# Designing a helical minibinder against a DRTGG domain

How does a helix cover a greasy patch with charges around its edge? That was the problem posed by this site on a DRTGG domain-containing protein from the PVC group of bacteria. Leucine, isoleucine, valine and methionine side chains lay between an acidic loop and a helix bearing an arginine, so a binder had to bury hydrocarbon without stranding polar groups.

Target sequence: MTINDVAQILDGTVCYAGEGPGRPVRHVVASDLMSDVLLVDADDMLLITSLASDQVLRTAQIVGAMGVVVANGKPLPSTMAGIARSLGIPLVTVPLAKYECCVRVHAARAEEQRGGAA

Starting 71-residue minibinder: SSKRDRRVLRLIRWFKKLKAHYRELLVDKNASDEEVQETKDLVDFMRRELKKEYPHVSPSVQRKIEEALAQ

This is the structural model for those sequences.
């Protein structure tokens, strides 16, 4: 599952798709508190947040996130897409609440694991 | 434990990156006061977390914490 898959699952708008095929989602972190994100011991996290700010992208760069989802249909600051591109971080905005984003991504990841049994 | 050592080494790398970003913001005329303060608060938070981890990691990781805190 990559960021383009996430955008499709969430019916989201891709603000920046990243360069190349993208990294897989290995962990999902849902938080509006960047101090909590900095403590997560995980590679290739998908960060799902309701916070539409440039600090989210800086935190995502620092922790090596594979992508960021901004929930609740929040209008993004005009700078955010440009910062996402300059930092190389895929960015998607979605109308859904953060919890619903988590539920759909979780269900899709579970489906991928079962689908491998066919 | 070696798993705790690896986790703390990652926190040290992230702390150093966050401090580097904070230093860039301090000289960036376009950075807002809010962005500078938010980044400072995260730097201070990570400093406190490394201090909490200090007694629980190997001597080699302890030295790396000391070096990172001294910068």
């Amino acid at each position: 599952m990559t960021i383009n898959d996430v955008a499709q699952i969430l019916d989201g708008t891709v603000c920046y798709a990243g360069e190349g095929p993208g990294r897989p989602v290995r962990h999902v972190v849902a938080s509006d508190l960047m101090s909590d994100v900095l403590l997560v011991d995980a590679d290739d996290m998908l960060l799902i947040t309701s916070l539409a700010s440039d600090q989210v992208l800086r935190t995502a760069q620092i922790v090596g996130a594979m992508g960021v989802v901004v929930a609740n249909g929040k209008p993004l600051p005009s700078t955010m897409a440009g910062i996402a591109r300059s930092l190389g971080i895929p960015l998607v905005t979605v109308p859904l609440a953060k919890y619903e984003c988590c539920v759909r991504v979780h269900a899709a990841r579970a489906e991928e694991q079962r689908g491998g049994a066919a | 434990s070696s798993k705790r050592d690896r986790r703390v080494l990652r926190l040290i790398r992230w702390f150093k990156k966050l401090k580097a970003h904070y230093r860039e913001l301090l000289v960036d005329k376009n950075a807002s006061d809010e962005e500078v303060q938010e980044t400072k608060d995260l730097v201070d938070f990570m400093r406190r977390e490394l201090k909490k981890e200090y007694p629980h990691v190997s001597p080699s990781v302890q030295r790396k914490i000391e070096e990172a805190l001294a910068q």

The structures and all effects on binding described here were computed, not measured. Every mutation was in the binder, and each variant was compared with the parent sequence, meaning the best design up to that point. Target residues are marked as such throughout.

## 1. Arg10Ala and Leu11Ile

In the binder's first helix, Arg10 formed salt bridges with target Asp41 and Asp43, while Leu11 rested against target Leu39. With both replaced, predicted affinity fell. Ile11 still met Leu39 and Ala10 touched Asp41, but the two bridges were gone. Losing the charge that complemented the acidic loop was the likeliest cause, although the mutations were not tested separately.

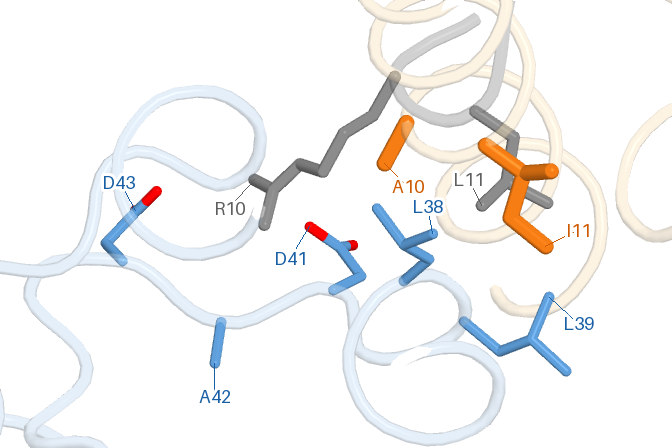
Arg10Ala and Leu11Ile near target Leu39, Asp41 and Asp43, with old side chains in gray, new ones in orange and target residues in blue. Only one of the repeated predictions is pictured each time, with dashes for its possible hydrogen bonds; a bond that most other predictions lack is treated as absent in the text.

## 2. Arg7Leu

Arg7, one turn earlier, lay against target Asp41 without forming a salt bridge. The leucine variant was predicted to bind far worse, and no reliable complex emerged. One modest contact hardly explained so large a drop, but a short, purely nonpolar side chain may have been a poor neighbor for the carboxylate.

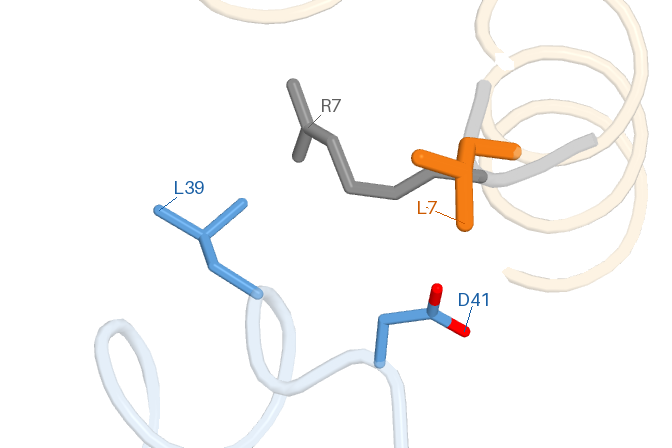
Arg7Leu beside target Leu39 and Asp41.

## 3. Glu35Leu

Glu35, in the second helix, had no consistent contact with the target. Swapping it for leucine left predicted affinity essentially unchanged, so the parent stayed. Leu35 only grazed target Gln55, and probably buried too little surface to matter.

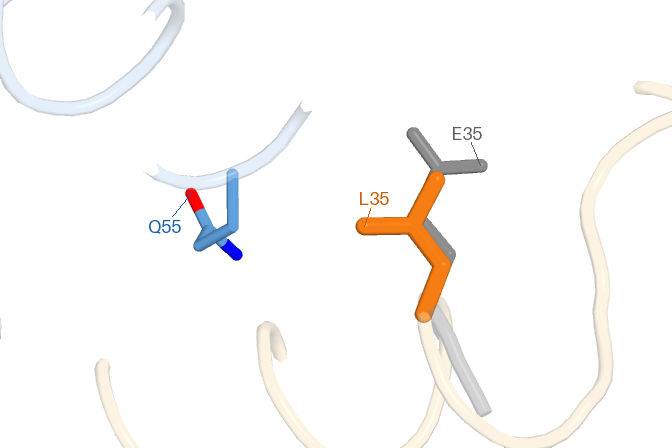
Glu35Leu near target Gln55.

## 4. Arg10Glu and Leu42Pro

Arg10 paired with the two loop aspartates, and Leu42 in the second helix nestled among target Met34, Ser35, Leu38 and Gln55. Predicted affinity fell sharply, and the binder could not be placed with confidence. Either mutation might have sufficed: glutamate would face like charges, while proline lacks the backbone NH needed in the middle of a helix.

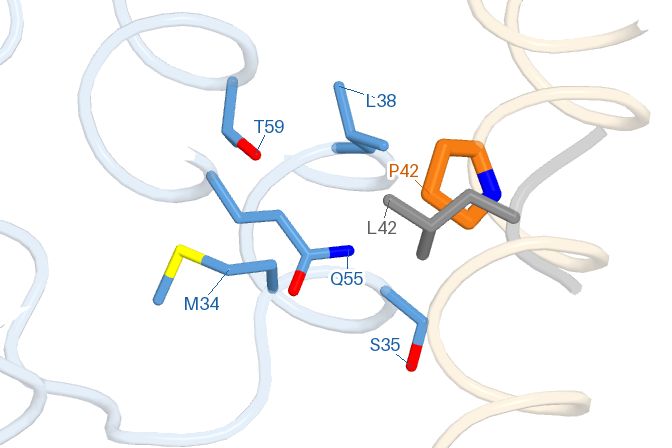
Leu42Pro among target Met34, Ser35, Leu38 and Gln55.

## 5. Arg10His and Leu18Val

This variant altered both Arg10, the partner of target Asp41 and Asp43, and Leu18, which leaned on target Ile62. It was predicted to bind much worse and had no dependable bound structure. Histidine is short and mostly neutral, and valine has less reach and lower helix propensity than leucine, so both could have contributed.

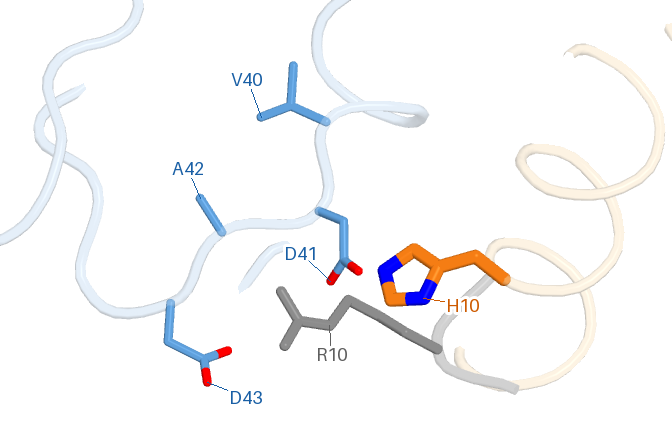
Arg10His at the target loop containing Asp41 and Asp43.

## 6. Arg10Lys

Here lysine alone replaced the arginine that bridged target Asp41 and Asp43. Predicted affinity fell. Lys10 kept both salt bridges and binder Arg7 gained a hydrogen bond to the backbone of target Leu39, but binder Leu11 and Lys17 lost contact with target Leu39 and Ile62, respectively. Charge was apparently not enough. Arginine's broad guanidinium group may have held the helix in a better position.

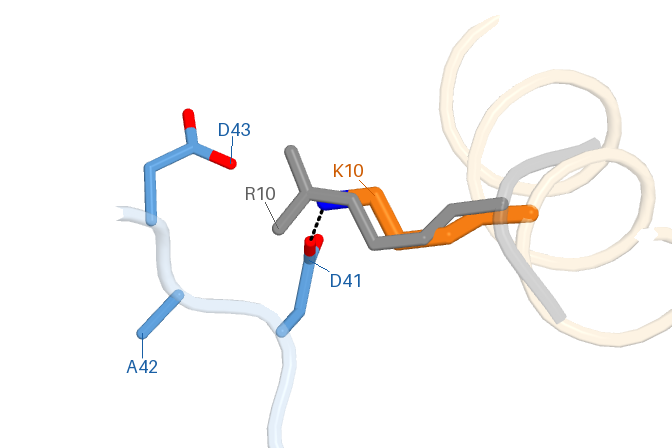
Arg10Lys facing target Asp41 and Asp43.

## 7. Trp14Tyr

Trp14, in the first helix, contacted target Leu38, Val40, Ile62 and Val63 and hydrogen-bonded to the Ile62 backbone. With tyrosine there, predicted affinity rose substantially, and this variant became the parent sequence.

Tyr14 touched only Ile62 and Val63, so the gain did not come from more extensive contact. One possibility was that the indole had been too bulky, and that a smaller side chain let the helix settle more comfortably.

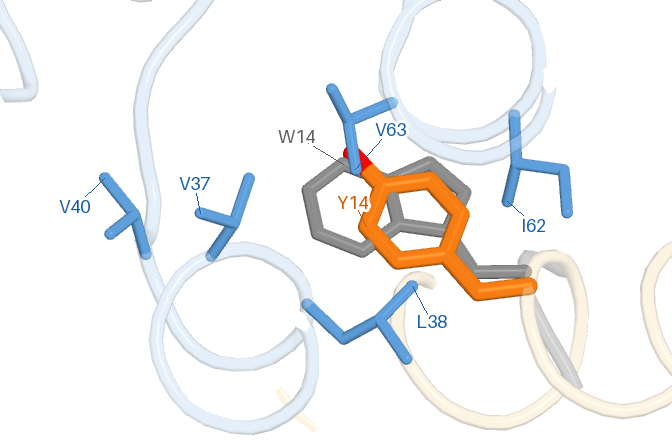
Trp14Tyr amid target Leu38, Val40, Ile62 and Val63.

## 8. Arg10Leu and His21Asn

In the current parent, Arg10 lay along target Asp41 and formed a salt bridge with it, while His21 touched and hydrogen-bonded to target Arg58. The double mutant was predicted to bind worse. Leu10 kept contact with Asp41 but could not pair with its charge, and Asn21 merely brushed target Arg58, Gln61 and Ile62. A new bridge from binder Glu35 to Arg58 apparently did not make up for loosening both ends of the helix's footprint.

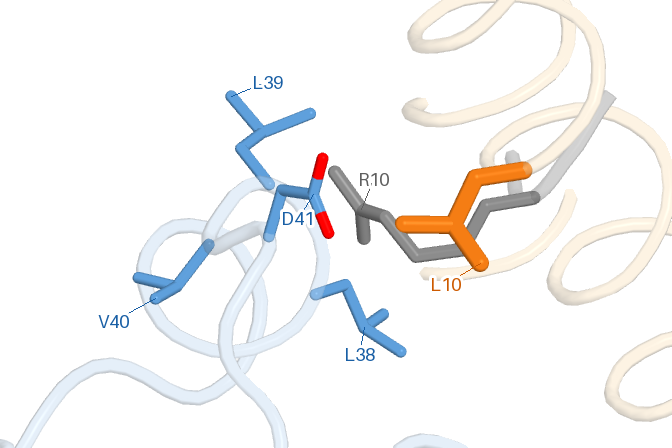
Arg10Leu near target Leu39, Val40 and Asp41.

## 9. His21Tyr and Glu38Gln

His21 was hydrogen-bonded to target Arg58, and binder Glu38 in the second helix only skimmed target Gln55. Predicted affinity rose, and both mutations were carried forward. Tyr21 lay against Arg58, Gln38 made firmer contact with Gln55, and binder Tyr14 gained a hydrogen bond to the backbone of target Val63. An aromatic ring can pair favorably with arginine, but neither mutation could be credited on its own.

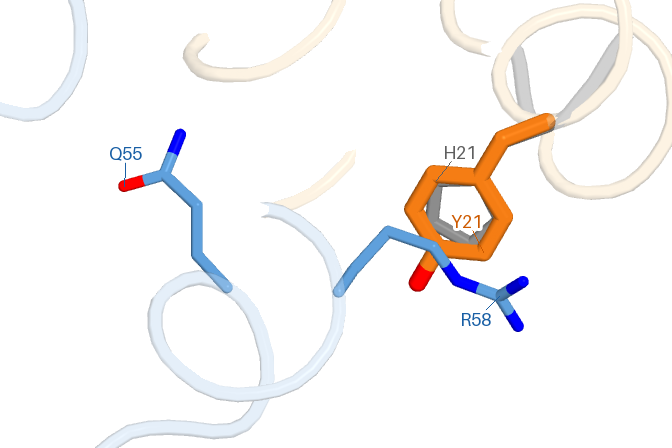
His21Tyr near target Gln55 and Arg58.

## 10. Arg10Tyr and Leu11Ile

Arg10 was bridging target Asp41 and Asp43, with Leu11 against target Leu39. Replacing them brought a steep fall in predicted affinity and left no trustworthy model of the complex. Tyrosine can donate a hydrogen bond but carries no positive charge, which probably hurt at this loop. The β-branched isoleucine may have added to the cost.

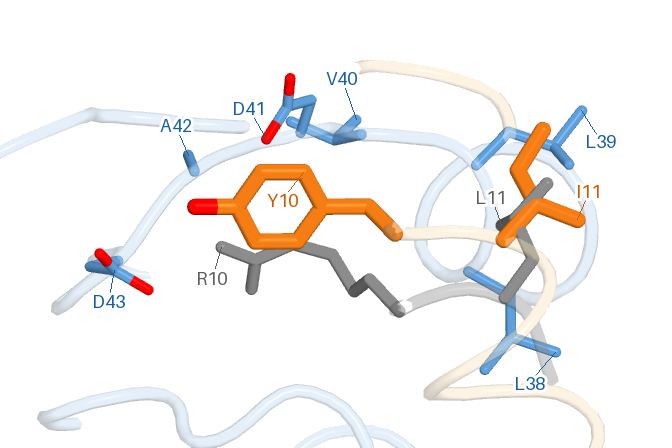
Arg10Tyr and Leu11Ile beside target Leu39, Asp41 and Asp43.

## 11. Arg7Tyr and Tyr14Asn

Arg7 rested on target Asp41, while Tyr14 touched target Ile62 and Val63 and bonded to the Val63 backbone. This variant was predicted to bind better and became the parent sequence.

Tyr7 kept the Asp41 contact and added a hydrogen bond to the backbone of target Leu39. Asn14 still touched Ile62 and now bonded to the backbone of target Leu38. Elsewhere, binder Arg10 reached target Ala42 and binder Glu24 bridged to target Arg58, although binder Gln38 eased away from target Gln55. The pair plausibly helped by satisfying exposed backbone groups, with each mutation's share unknown.

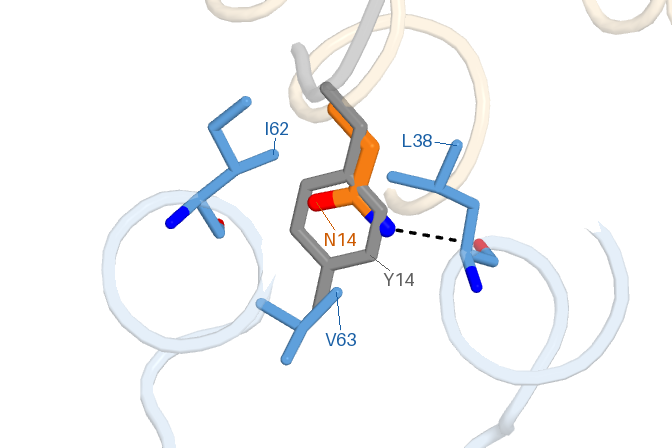
Tyr14Asn near target Leu38, Ile62 and Val63.

## 12. Asn14Trp and Met46Thr

Asn14 contacted target Ile62 and the backbone of target Leu38, and Met46 in the second helix covered the same leucine. Predicted affinity dropped heavily, with no credible docking arrangement. The result fitted the idea that tryptophan crowded position 14, but shortening Met46 to a polar, β-branched residue could also have been responsible.

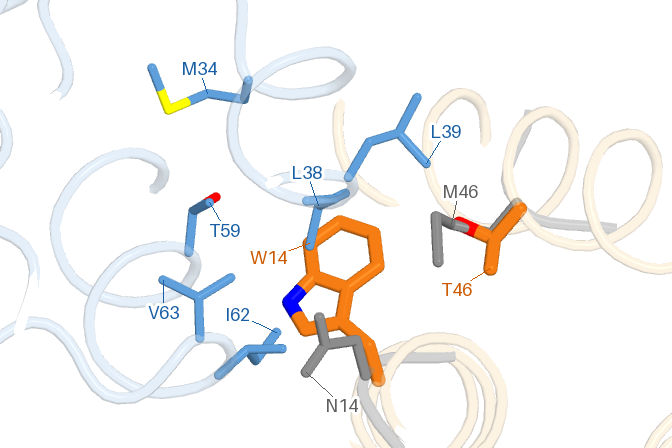
Asn14Trp and Met46Thr, laid onto the parent's pose, near target Leu38, Leu39, Ile62 and Val63.

## 13. Lys17Asp and Gln38Glu

Lys17 lay against target Ile62, and binder Gln38 had only a glancing contact with target Gln55. Predicted affinity held about level, and the parent was retained. Asp17 and Glu38 made much the same contacts, though binder Arg10 lost its packing against target Asp41 and Ala42. Charge seemed to matter little at these two positions, unless their effects canceled.

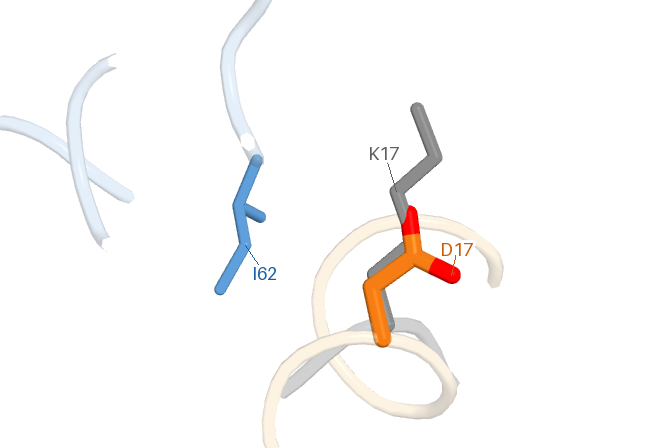
Lys17Asp beside target Ile62.

## 14. Tyr21Gln

The ring of Tyr21 sat against target Arg58. Glutamine was predicted to bind about equally well and was not adopted. Gln21 touched target Arg58 and Ile62, and hydrogen-bonded to the Arg58 backbone and to target Gln61. Meanwhile, binder Glu35 took over the Arg58 salt bridge from binder Glu24. Polar contacts could apparently stand in for the ring.

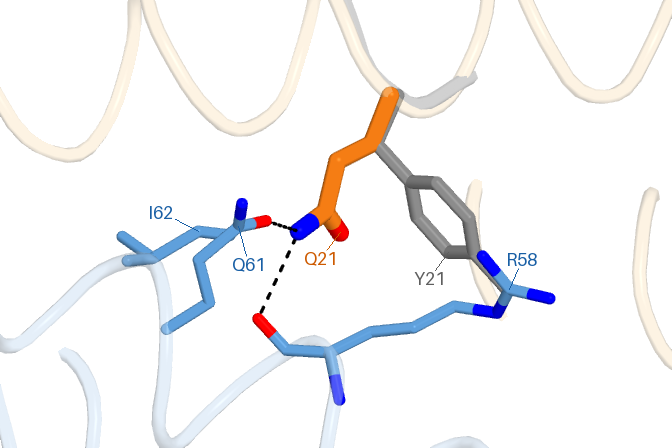
Tyr21Gln with target Arg58, Gln61 and Ile62.

## 15. Glu49Tyr

Glu49, in the second helix, touched target Leu39. Tyrosine made no appreciable difference to predicted affinity, so glutamate stayed. Tyr49 met the same leucine, while binder Glu24 lost its bridge to target Arg58 and binder Glu35 moved away from the like-charged target Asp54. The ring found no additional partner, which may explain why its bulk brought no net gain.

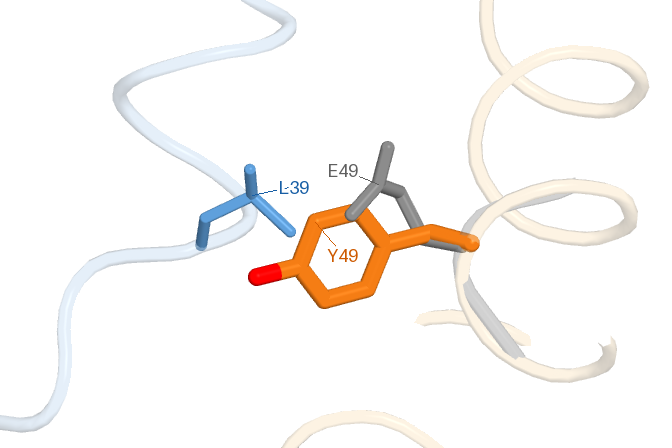
Glu49Tyr against target Leu39.

## 16. Leu42Val

Leu42 spanned target Met34, Ser35, Leu38 and Gln55. When it was shortened to valine, predicted affinity fell and the mutation was dropped. Val42 reached only Met34, suggesting that this hollow needed leucine's length as well as its hydrophobicity.

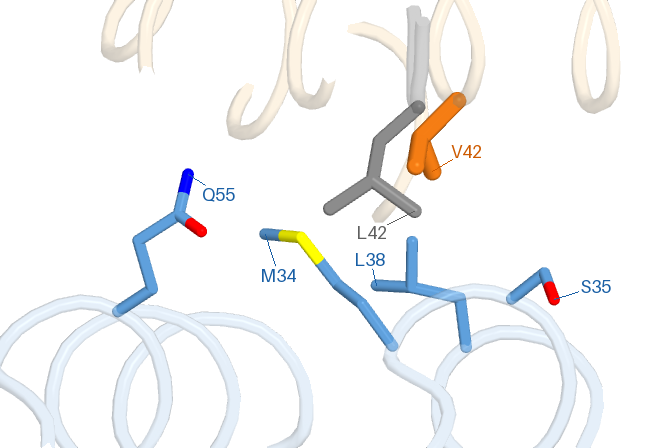
Leu42Val among target Met34, Ser35, Leu38 and Gln55.

## What this target wants from a binder

The best design was variant 11, which differed from the start by Arg7Tyr, Trp14Asn, His21Tyr and Glu38Gln. It was predicted to bind far better than the starting design, with a confidently modeled interface.

Final sequence: SSKRDRYVLRLIRNFKKLKAYYRELLVDKNASDEEVQQTKDLVDFMRRELKKEYPHVSPSVQRKIEEALAQ

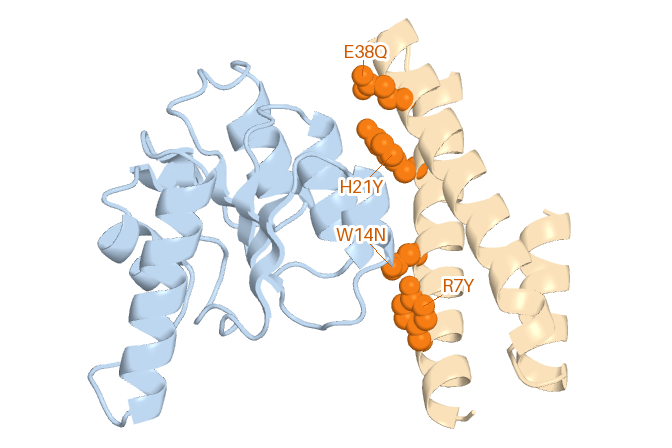
The final complex, with the target in pale blue, the binder in pale orange and side chains that differ from the start as orange spheres.

At the target's acidic loop, the predictions favored arginine at binder position 10, pairing with Asp41 and Asp43. Every variant that replaced it fared worse, including the only isolated substitution, lysine. Position 7 accommodated arginine or tyrosine, both long and able to donate hydrogen bonds. At position 14, tyrosine clearly outperformed tryptophan, and asparagine served well alongside Tyr7, with both reaching target backbone groups.

Over the greasy patch, the models favored Leu42 against target Met34, Ser35, Leu38 and Gln55. Binder Leu11, Phe45 and Met46 covered target Leu38 and Leu39, and binder Leu18 met target Ile62, though none of these four was tested alone. The rim was more forgiving: tyrosine or glutamine at position 21 suited target Arg58, and the changes tried at 17, 35 and 49 had little effect.

The predictions argued against removing Arg10, putting leucine at 7 or tryptophan at 14, and shortening Leu42. Acid facing the loop and proline within a helix also looked risky, although they were only tried together. Overall, the models favored hydrophobic side chains that fitted the patch without crowding it, flanked by polar ones that reached the target's carboxylates and backbone.